# Tuning a minibinder against an ArsR/SmtB transcription factor

The target is a transcription factor of the ArsR/SmtB metalloregulator family from Pelagibacterium, possibly just one domain of it. The site spans helical residues (Val46, Gly47, Ala57, Pro58, Ser61, Arg62, Lys65), strand residues (Arg75, Thr76, Trp81, Arg82, Val83) and loop residues Thr45 and Gln80.

Target sequence: MTEIGVIGANSVVSTQDRNSVIFTAISDPHRRAIVERLARNGPMTVGELSTPFAISAPAISRHLKVLEAAGVVRRTVDRQWRVCQLELAGLRQVRSWLETVLTAND

The binder has 75 residues and meets the site mainly through its second helix.

Starting binder: SEETEKAMKEFISDAKLRLKEYKENPSQKTLDYLKNAIDWYEADADDNPDFKKAIEATKKEYKRLKKEFDAAQAQ

Backbone model:
């Protein structure tokens, strides 16, 4: 039995796998900026998210799919609007893990 | 893929609804609803030629309607 290969290949360790998924999702600077904008402004459309960036609405749409697949954002329909909003549970889990590491020898 | 086919059906249904809403109530808001749908589904079409065709056809219609709407507002 190997340490890393077993975790990633044939058996799922849910907590570590979720942290990995979340870290991967927020590794990109544009995706971090999207998360920050959603945290500050609440639900936003693709059009609203694309306006301050030098990247296209299709590229923002692709970033949002990555964030959604990781459970960092959620797609909602507000009447006729498709908007994106944060899901905080995963980010709080990563924060909890960081706190454990940061305080291990305090 | 099955997820892509489902998304394509959703887009086509949504785009038809947004086009109908614009026809019933021409406004910047109803145009923006159509644009919102296009923008949202665009990445889902990346690897599906039929879905890309649907997106592009809808974009062409959006541009035509936007031009008509803007011209009417300038009067």
């Amino acid at each position: 039995m190997t340490e890393i290969g077993v975790i990633g290949a044939n058996s799922v360790v849910s907590t570590q796998d979720r942290n990995s998924v979340i870290f991967t999702a927020i590794s990109d600077p544009h995706r971090r900026a999207i998360v920050e904008r959603l945290a500050r402004n609440g639900p936003m459309t693709v059009g609203e998210l694309s306006t301050p960036f030098a990247i296209s609405a299709p590229a923002i749409s692709r970033h949002l799919k990555v964030l959604e697949a990781a459970g960092v954002v959620r797609r909602t329909v507000d009447r006729q609007w498709r908007v994106c909003q944060l899901e905080l549970a995963g980010l709080r889990q990563v924060r909890s893990w960081l706190e454990t590491v940061l305080t291990a020898n305090d | 893929s099955e997820e892509t086919e489902k998304a394509m059906k959703e887009f086509i249904s949504d785009a038809k609804l947004r086009l109908k809403e614009y026809k019933e109530n021409p406004s910047q808001k109803t145009l923006d609803y159509l644009k919102n749908a296009i923008d949202w589904y665009e990445a889902d079409a990346d690897d599906n030629p039929d879905f890309k065709k649907a997106i592009e056809a809808t974009k062409k219609e959006y541009k035509r309607l936007k031009k008509e709407f803007d011209a009417a507002q300038a009067q």

All structures and effects here are computed, not measured, so real binding may differ. Each mutant is a variant of the binder, compared with the best design so far: the parent sequence.

## 1. Does Ala43 to Glu raise, lower or preserve binding?

It lowers predicted binding. Ala43, in helix 2, rests against target Ser61 and Arg62, and the mutant finds no reliable binding mode. Glutamate's charge could suit the arginine, but it probably needs more room than alanine's methyl group occupies.

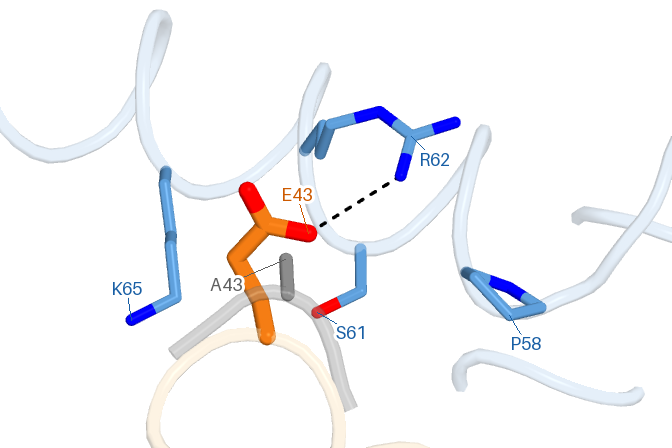
Ala43 to Glu near target Ser61 and Arg62, with the old side chain gray, the new one orange and target residues blue. Here and below, any dashes link polar atoms that lie close in one sampled model; some don't hold up in repeat predictions, and the text doesn't count them.

## 2. Is there any benefit from Asn36 to Trp, Asp39 to Val and Tyr41 to Gln?

None: predicted binding falls sharply, and placement becomes uncertain. In the parent, Asn36 lies against target Trp81 and hydrogen-bonds to the Arg82 backbone, Asp39 contacts Val46, Ala57 and Ser61, and Tyr41 meets Arg82. Losing asparagine's amide may matter, though any of the three could be responsible.

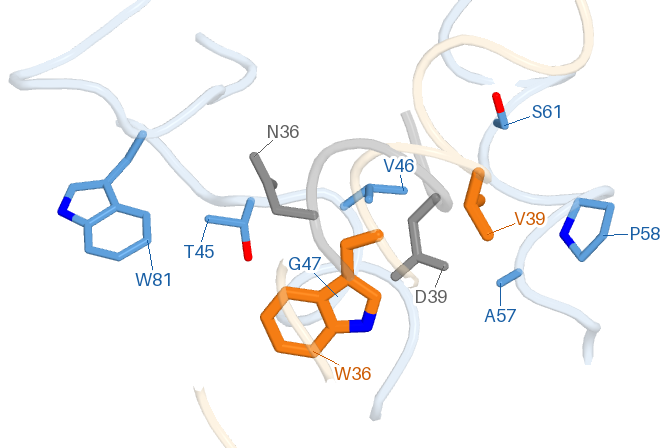
Asn36 to Trp and Asp39 to Val, with target Val46, Ala57 and Trp81.

## 3. Do Glu21 to Ser, Tyr33 to Asn and Asn36 to Gly favour or disfavour binding?

They strongly disfavour it in the model, which cannot settle on a complex. Glu21 only grazes target Gln80, but Tyr33 covers Gln80 and Trp81. Shrinking it and removing the Asn36 side chain plausibly strips away both packing and a hydrogen bond.

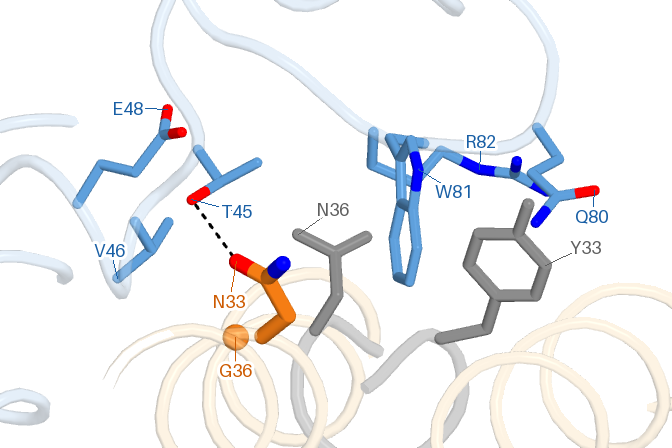
Asn36 to Gly and Tyr33 to Asn, with target Gln80, Trp81 and Arg82.

## 4. Do Lys29 to Arg, Tyr33 to Phe and Trp40 to Tyr raise, lower or preserve binding?

They raise predicted binding greatly, and this mutant becomes the parent. Arg29 brushes target Gln80, while Phe33 keeps tyrosine's contacts with Gln80 and Trp81. Tyr40 gives up tryptophan's packing on target Val46 and Val83, stays against Arg75 and Arg82, and adds a backbone hydrogen bond with Arg75. The smaller ring may seat the helix better, but the credit cannot be divided.

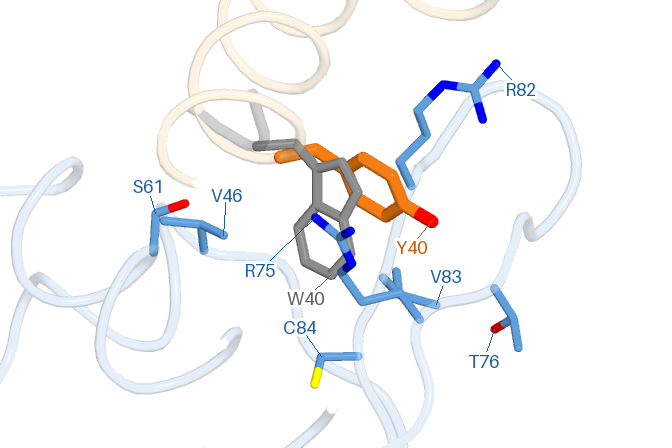
Trp40 to Tyr among target Val46, Arg75, Arg82 and Val83.

## 5. Does binding gain anything from Leu17 to Lys?

Yes, there is a predicted benefit, and Lys17 is carried forward. Neither side chain at this helix 1 position holds a steady contact with the target. Neighbouring Arg18, however, trades packing against target Gln80 for a hydrogen bond to its backbone, suggesting an indirect effect.

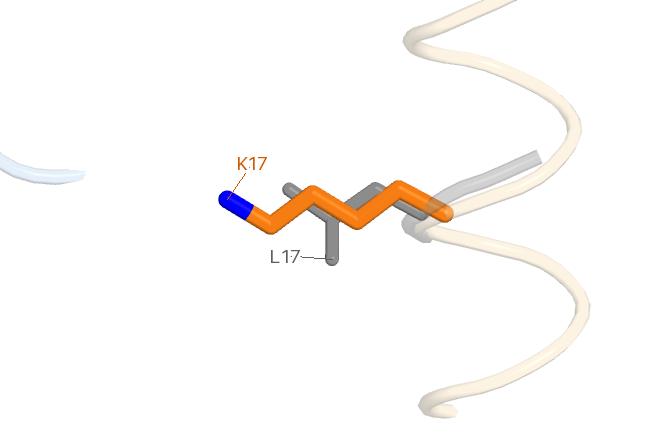
Leu17 to Lys, with no target residue close enough to draw.

## 6. Is binding favoured or disfavoured by Phe33 to Leu, Asn36 to Glu and Ala37 to Gln?

It is heavily disfavoured in the prediction, with no dependable docking. Leucine removes the ring beside target Trp81, and glutamate cannot donate a hydrogen bond to the Arg82 backbone as asparagine can. Gln37 also adds bulk where alanine just reaches Arg82. Each could contribute.

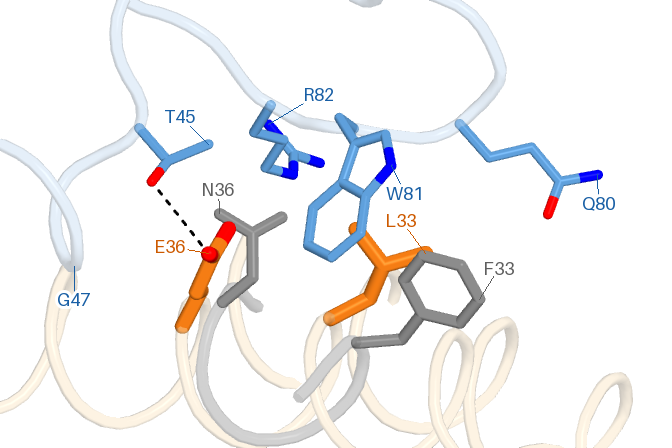
Asn36 to Glu and Phe33 to Leu, with target Gln80, Trp81 and Arg82.

## 7. Will Arg18 to Thr, Asn36 to Tyr and Asp39 to Tyr raise, lower or preserve binding?

They lower predicted binding substantially, and the binder shifts. Tyr36 now lies around target Val46 and Ala57, Tyr39 against Ala57 and Pro58, and Thr18 against Trp81, while Tyr40 reaches Lys65 and Glu68. The hydrogen bonds from positions 18 and 36 to the target backbone disappear, as does Asp14's packing on Arg82. The new contacts apparently cannot compensate.

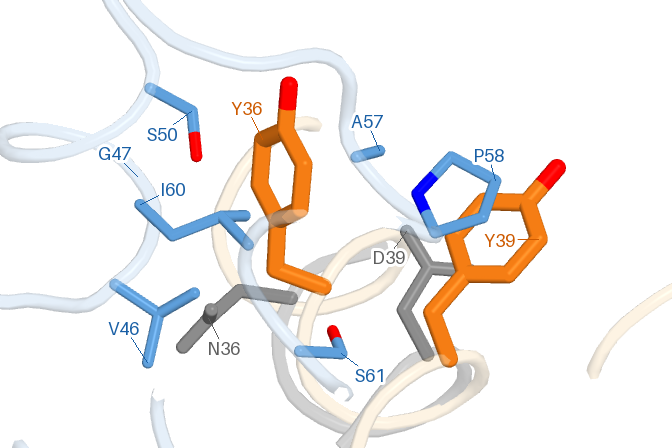
Asn36 to Tyr and Asp39 to Tyr near target Val46, Ala57 and Pro58, with the old binder overlaid on the new pose.

## 8. Is anything gained from Asp14 to Glu, Glu21 to His and Asp39 to Met?

No, they are a major predicted liability, leaving the complex poorly defined. Asp14 forms a salt bridge with target Arg82, and glutamate keeps that charge but changes its reach. Methionine adds greasy length near target Val46, while position 21 is peripheral. The cause remains unresolved.

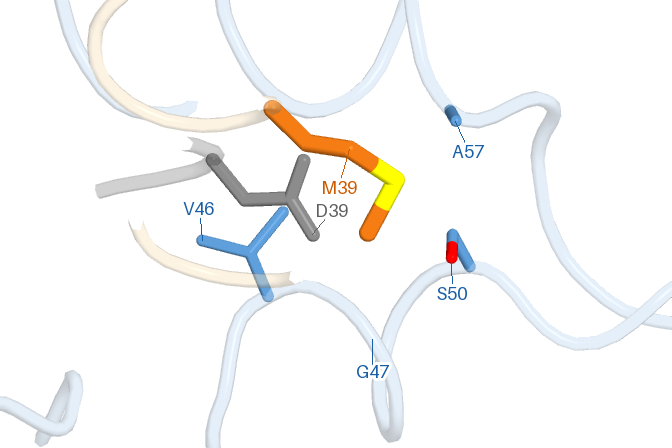
Asp39 to Met beside target Val46, Gly47, Ser50 and Ala57.

## 9. Do Tyr41 to Trp, Glu42 to Gln and Lys67 to Ala favour or disfavour binding?

They favour predicted binding, and all three join the parent sequence. Trp41 offers target Arg82 a broader aromatic face, which may help. Gln42 stays against target Pro58 and Ser61, but salt bridges to Arg62 vanish from both position 42 and binder Asp46. Position 67, in helix 3, has no steady target contact. These contacts do not clearly explain the gain.

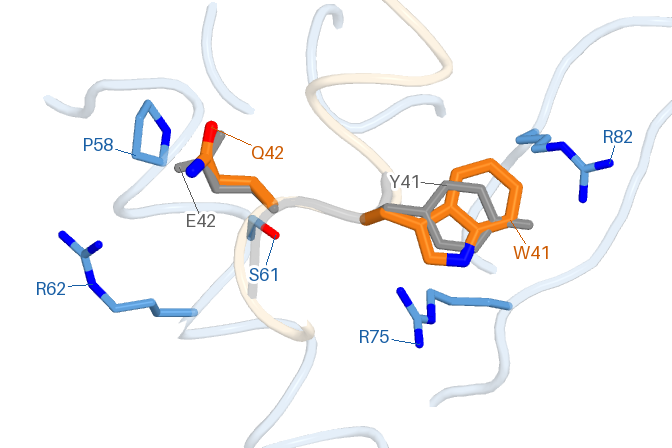
Glu42 to Gln and Tyr41 to Trp, with target Pro58, Ser61, Arg62 and Arg82.

## 10. Is binding raised, lowered or preserved by Tyr40 to Gln?

It is lowered markedly in the model. Gln40 keeps the backbone hydrogen bond with target Arg75 and still touches Arg75 and Arg82, so the partners alone do not explain it. An aromatic ring likely packs against these arginines better than a flexible amide does.

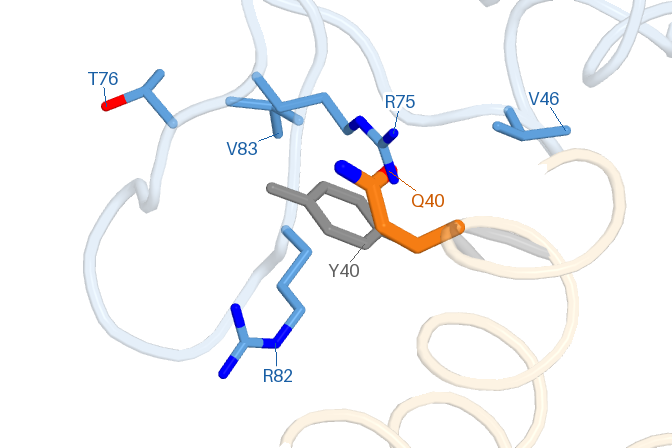
Tyr40 to Gln, with target Val46, Arg75 and Arg82.

## 11. Is there a binding benefit from Arg18 to Asp, Asn36 to Asp and Lys59 to Arg?

None is predicted: the mutant does much worse and lacks a convincing bound position. Acidic residues look attractive near target Arg82, but Arg18 and Asn36 hydrogen-bond to the target backbone at Gln80 and Arg82, and aspartate probably cannot take over as a donor. Lys59 only skims target Pro58.

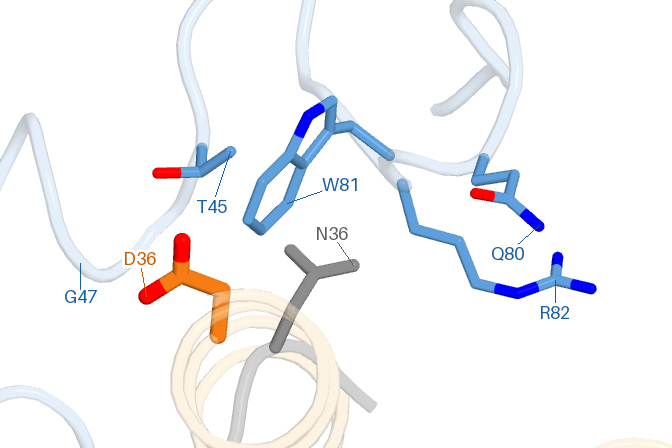
Asn36 to Asp near target Trp81 and Arg82, overlaid on the parent's pose.

## 12. Do Asp32 to Leu, Phe33 to Met and Asn36 to Met favour or disfavour binding?

They disfavour predicted binding severely, and no clear arrangement emerges. All three parent residues touch target Trp81, which might seem to invite hydrophobic replacements. Yet this set sacrifices both an aromatic ring and the Asn36 hydrogen bond, suggesting that greasiness alone is insufficient.

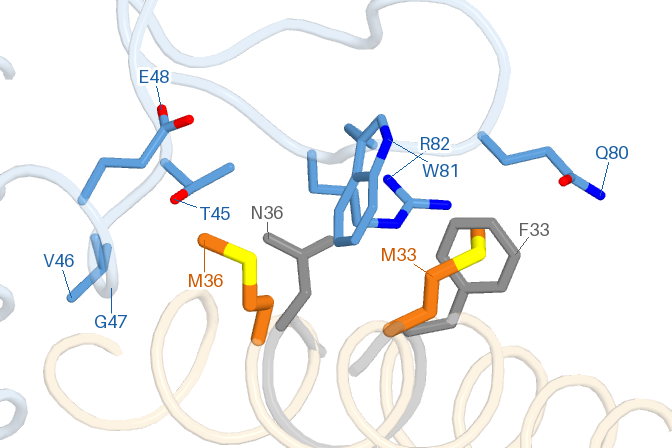
Asn36 to Met and Phe33 to Met near target Trp81 and Arg82, overlaid on the parent's pose.

## 13. Do Glu21 to Gln, Phe33 to Thr and Ala43 to Leu raise, lower or preserve binding?

They lower it considerably in the prediction. Thr33 keeps target Trp81 but loses Gln80, as does Gln21. Leu43 reaches target Leu64 and Arg75, giving up alanine's packing on Arg62 and Lys65. Backbone hydrogen bonds from positions 39 and 43 to target Ser61 also go, as though leucine's bulk unseats the helix.

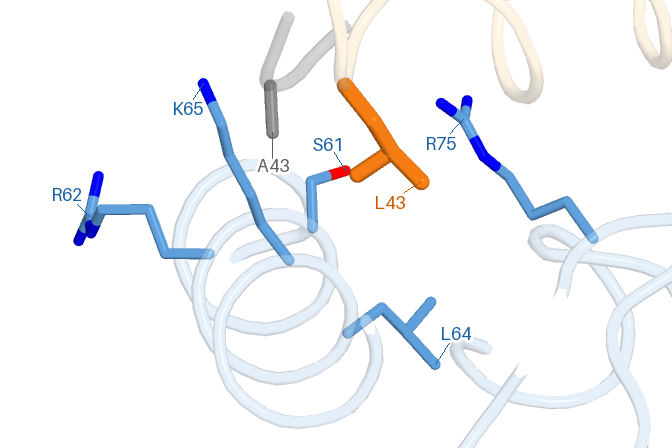
Ala43 to Leu among target Ser61, Arg62, Leu64, Lys65 and Arg75.

## 14. Does any benefit come from Tyr40 to Phe, Asp44 to Asn and Asp46 to Asn?

No, the computed penalty is large and the docking unreliable. Neutralising Asp44 removes the charge behind its salt bridges with target Lys65 and Arg75, a plausible cause. Asp46 hardly meets target Arg62, and the cost of removing the Tyr40 hydroxyl cannot be separated out.

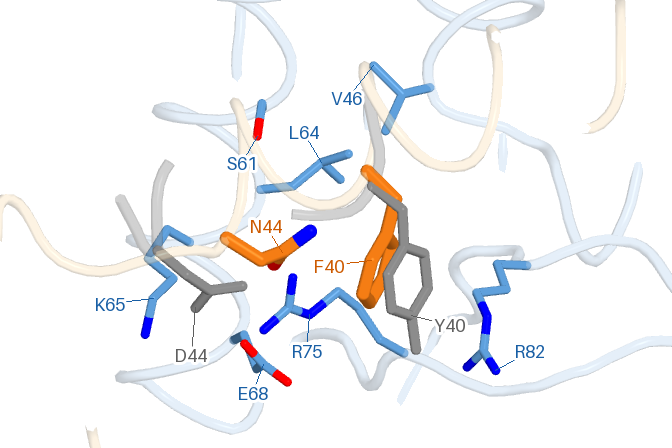
Tyr40 to Phe and Asp44 to Asn near target Lys65, Arg75 and Arg82, overlaid on the parent's pose.

## 15. Does Asp14 to Phe favour or disfavour binding?

It strongly disfavours predicted binding. This substitution alone leaves the binder without a well-defined placement. Phenylalanine cannot form aspartate's salt bridge with target Arg82, so a compact, negative side chain appears important here.

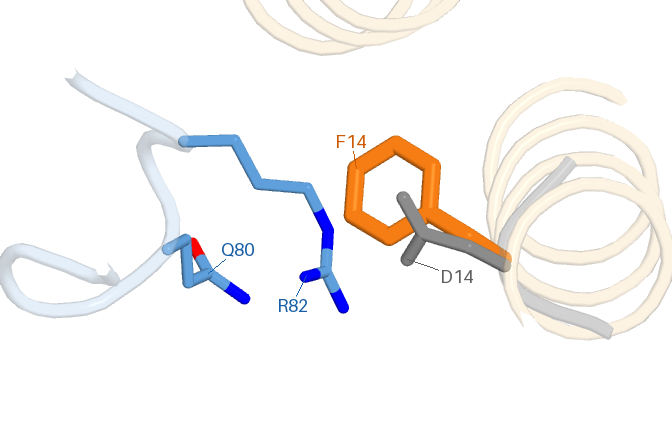
Asp14 to Phe near target Gln80 and Arg82, overlaid on the parent's pose.

## 16. Will Asp32 to Val, Phe33 to Ser and Ala43 to Asn raise, lower or preserve binding?

They lower predicted binding steeply, with no trustworthy complex. Serine offers target Trp81 little of phenylalanine's surface, and valine, next to the same tryptophan, is a mediocre helix former. Asparagine may also crowd target Ser61, consistent with the other enlargements of Ala43.

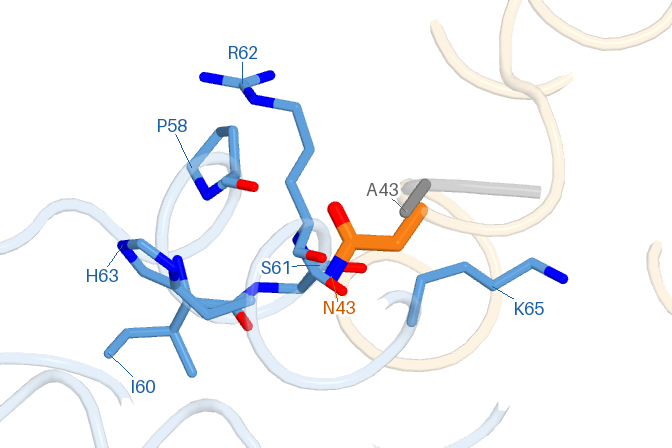
Ala43 to Asn near target Ser61, Arg62 and Lys65, overlaid on the parent's pose.

## 17. Is there any gain from Glu21 to Gln, Ala43 to Ile and Asp44 to His?

None. They are a serious liability in the model, which cannot place the binder firmly. Position 21 is marginal, but isoleucine brings branched bulk against target Ser61, and histidine removes the negative charge paired with Lys65 and Arg75. Either could explain the drop.

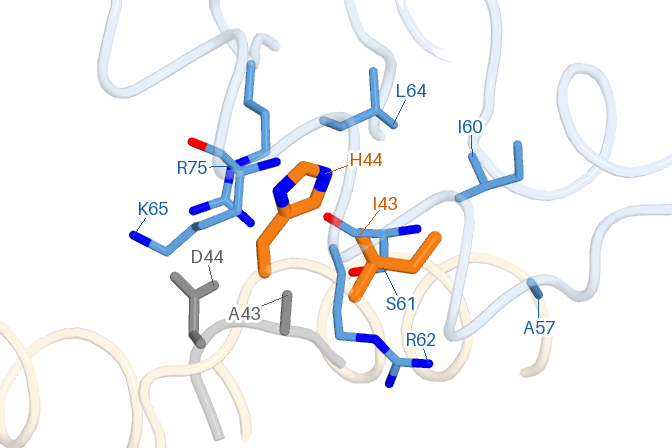
Ala43 to Ile and Asp44 to His near target Ser61, Lys65 and Arg75, overlaid on the parent's pose.

## 18. Do Arg18 to Leu, Arg29 to Leu and Asp32 to Phe favour or disfavour binding?

They disfavour predicted binding by a wide margin, and the binding mode is uncertain. Leu18 cannot make arginine's hydrogen bond to the target Gln80 backbone. Arg29 lightly touches Gln80 and Trp81, and Asp32 rests on Trp81, so this edge may prefer polar partners.

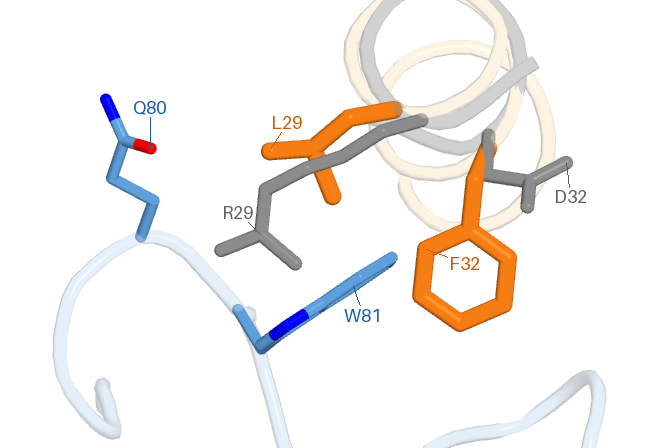
Arg29 to Leu and Asp32 to Phe near target Gln80 and Trp81, overlaid on the parent's pose.

## What the target wants from a binder

The best design is mutant 9, which includes the substitutions of mutants 4 and 5. Its interface is confidently modelled, and its predicted binding is far better than at the start.

Final binder: SEETEKAMKEFISDAKKRLKEYKENPSQRTLDFLKNAIDYWQADADDNPDFKKAIEATKKEYKRLKAEFDAAQAQ

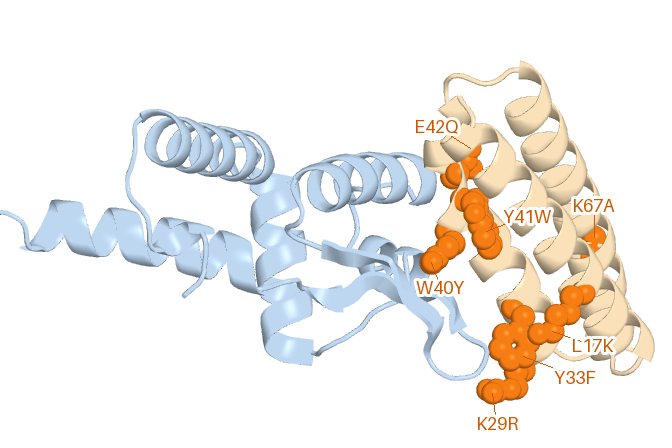
The final complex, with the target pale blue, the binder pale orange and side chains changed from the start as orange spheres.

The predictions favour acidic residues at binder position 14, facing target Arg82, and position 44, facing Lys65 and Arg75. They favour aromatic rings at Phe33, against Gln80 and Trp81, and at Tyr40 and Trp41, against the strand arginines. Arg18 and Asn36 supply hydrogen bonds to the target backbone, while Asp32, Asp39 and Gln42 complete the contact surface, with little Ala43 tucked against Ser61.

They argue against enlarging Ala43, replacing Asn36, removing those rings or acids, and swapping polar contacts for hydrophobic bulk. The evidence is most direct at positions 14, 40 and 43 and at the indirectly helpful Lys17, each tested alone. The other preferences are inferred from combined substitutions.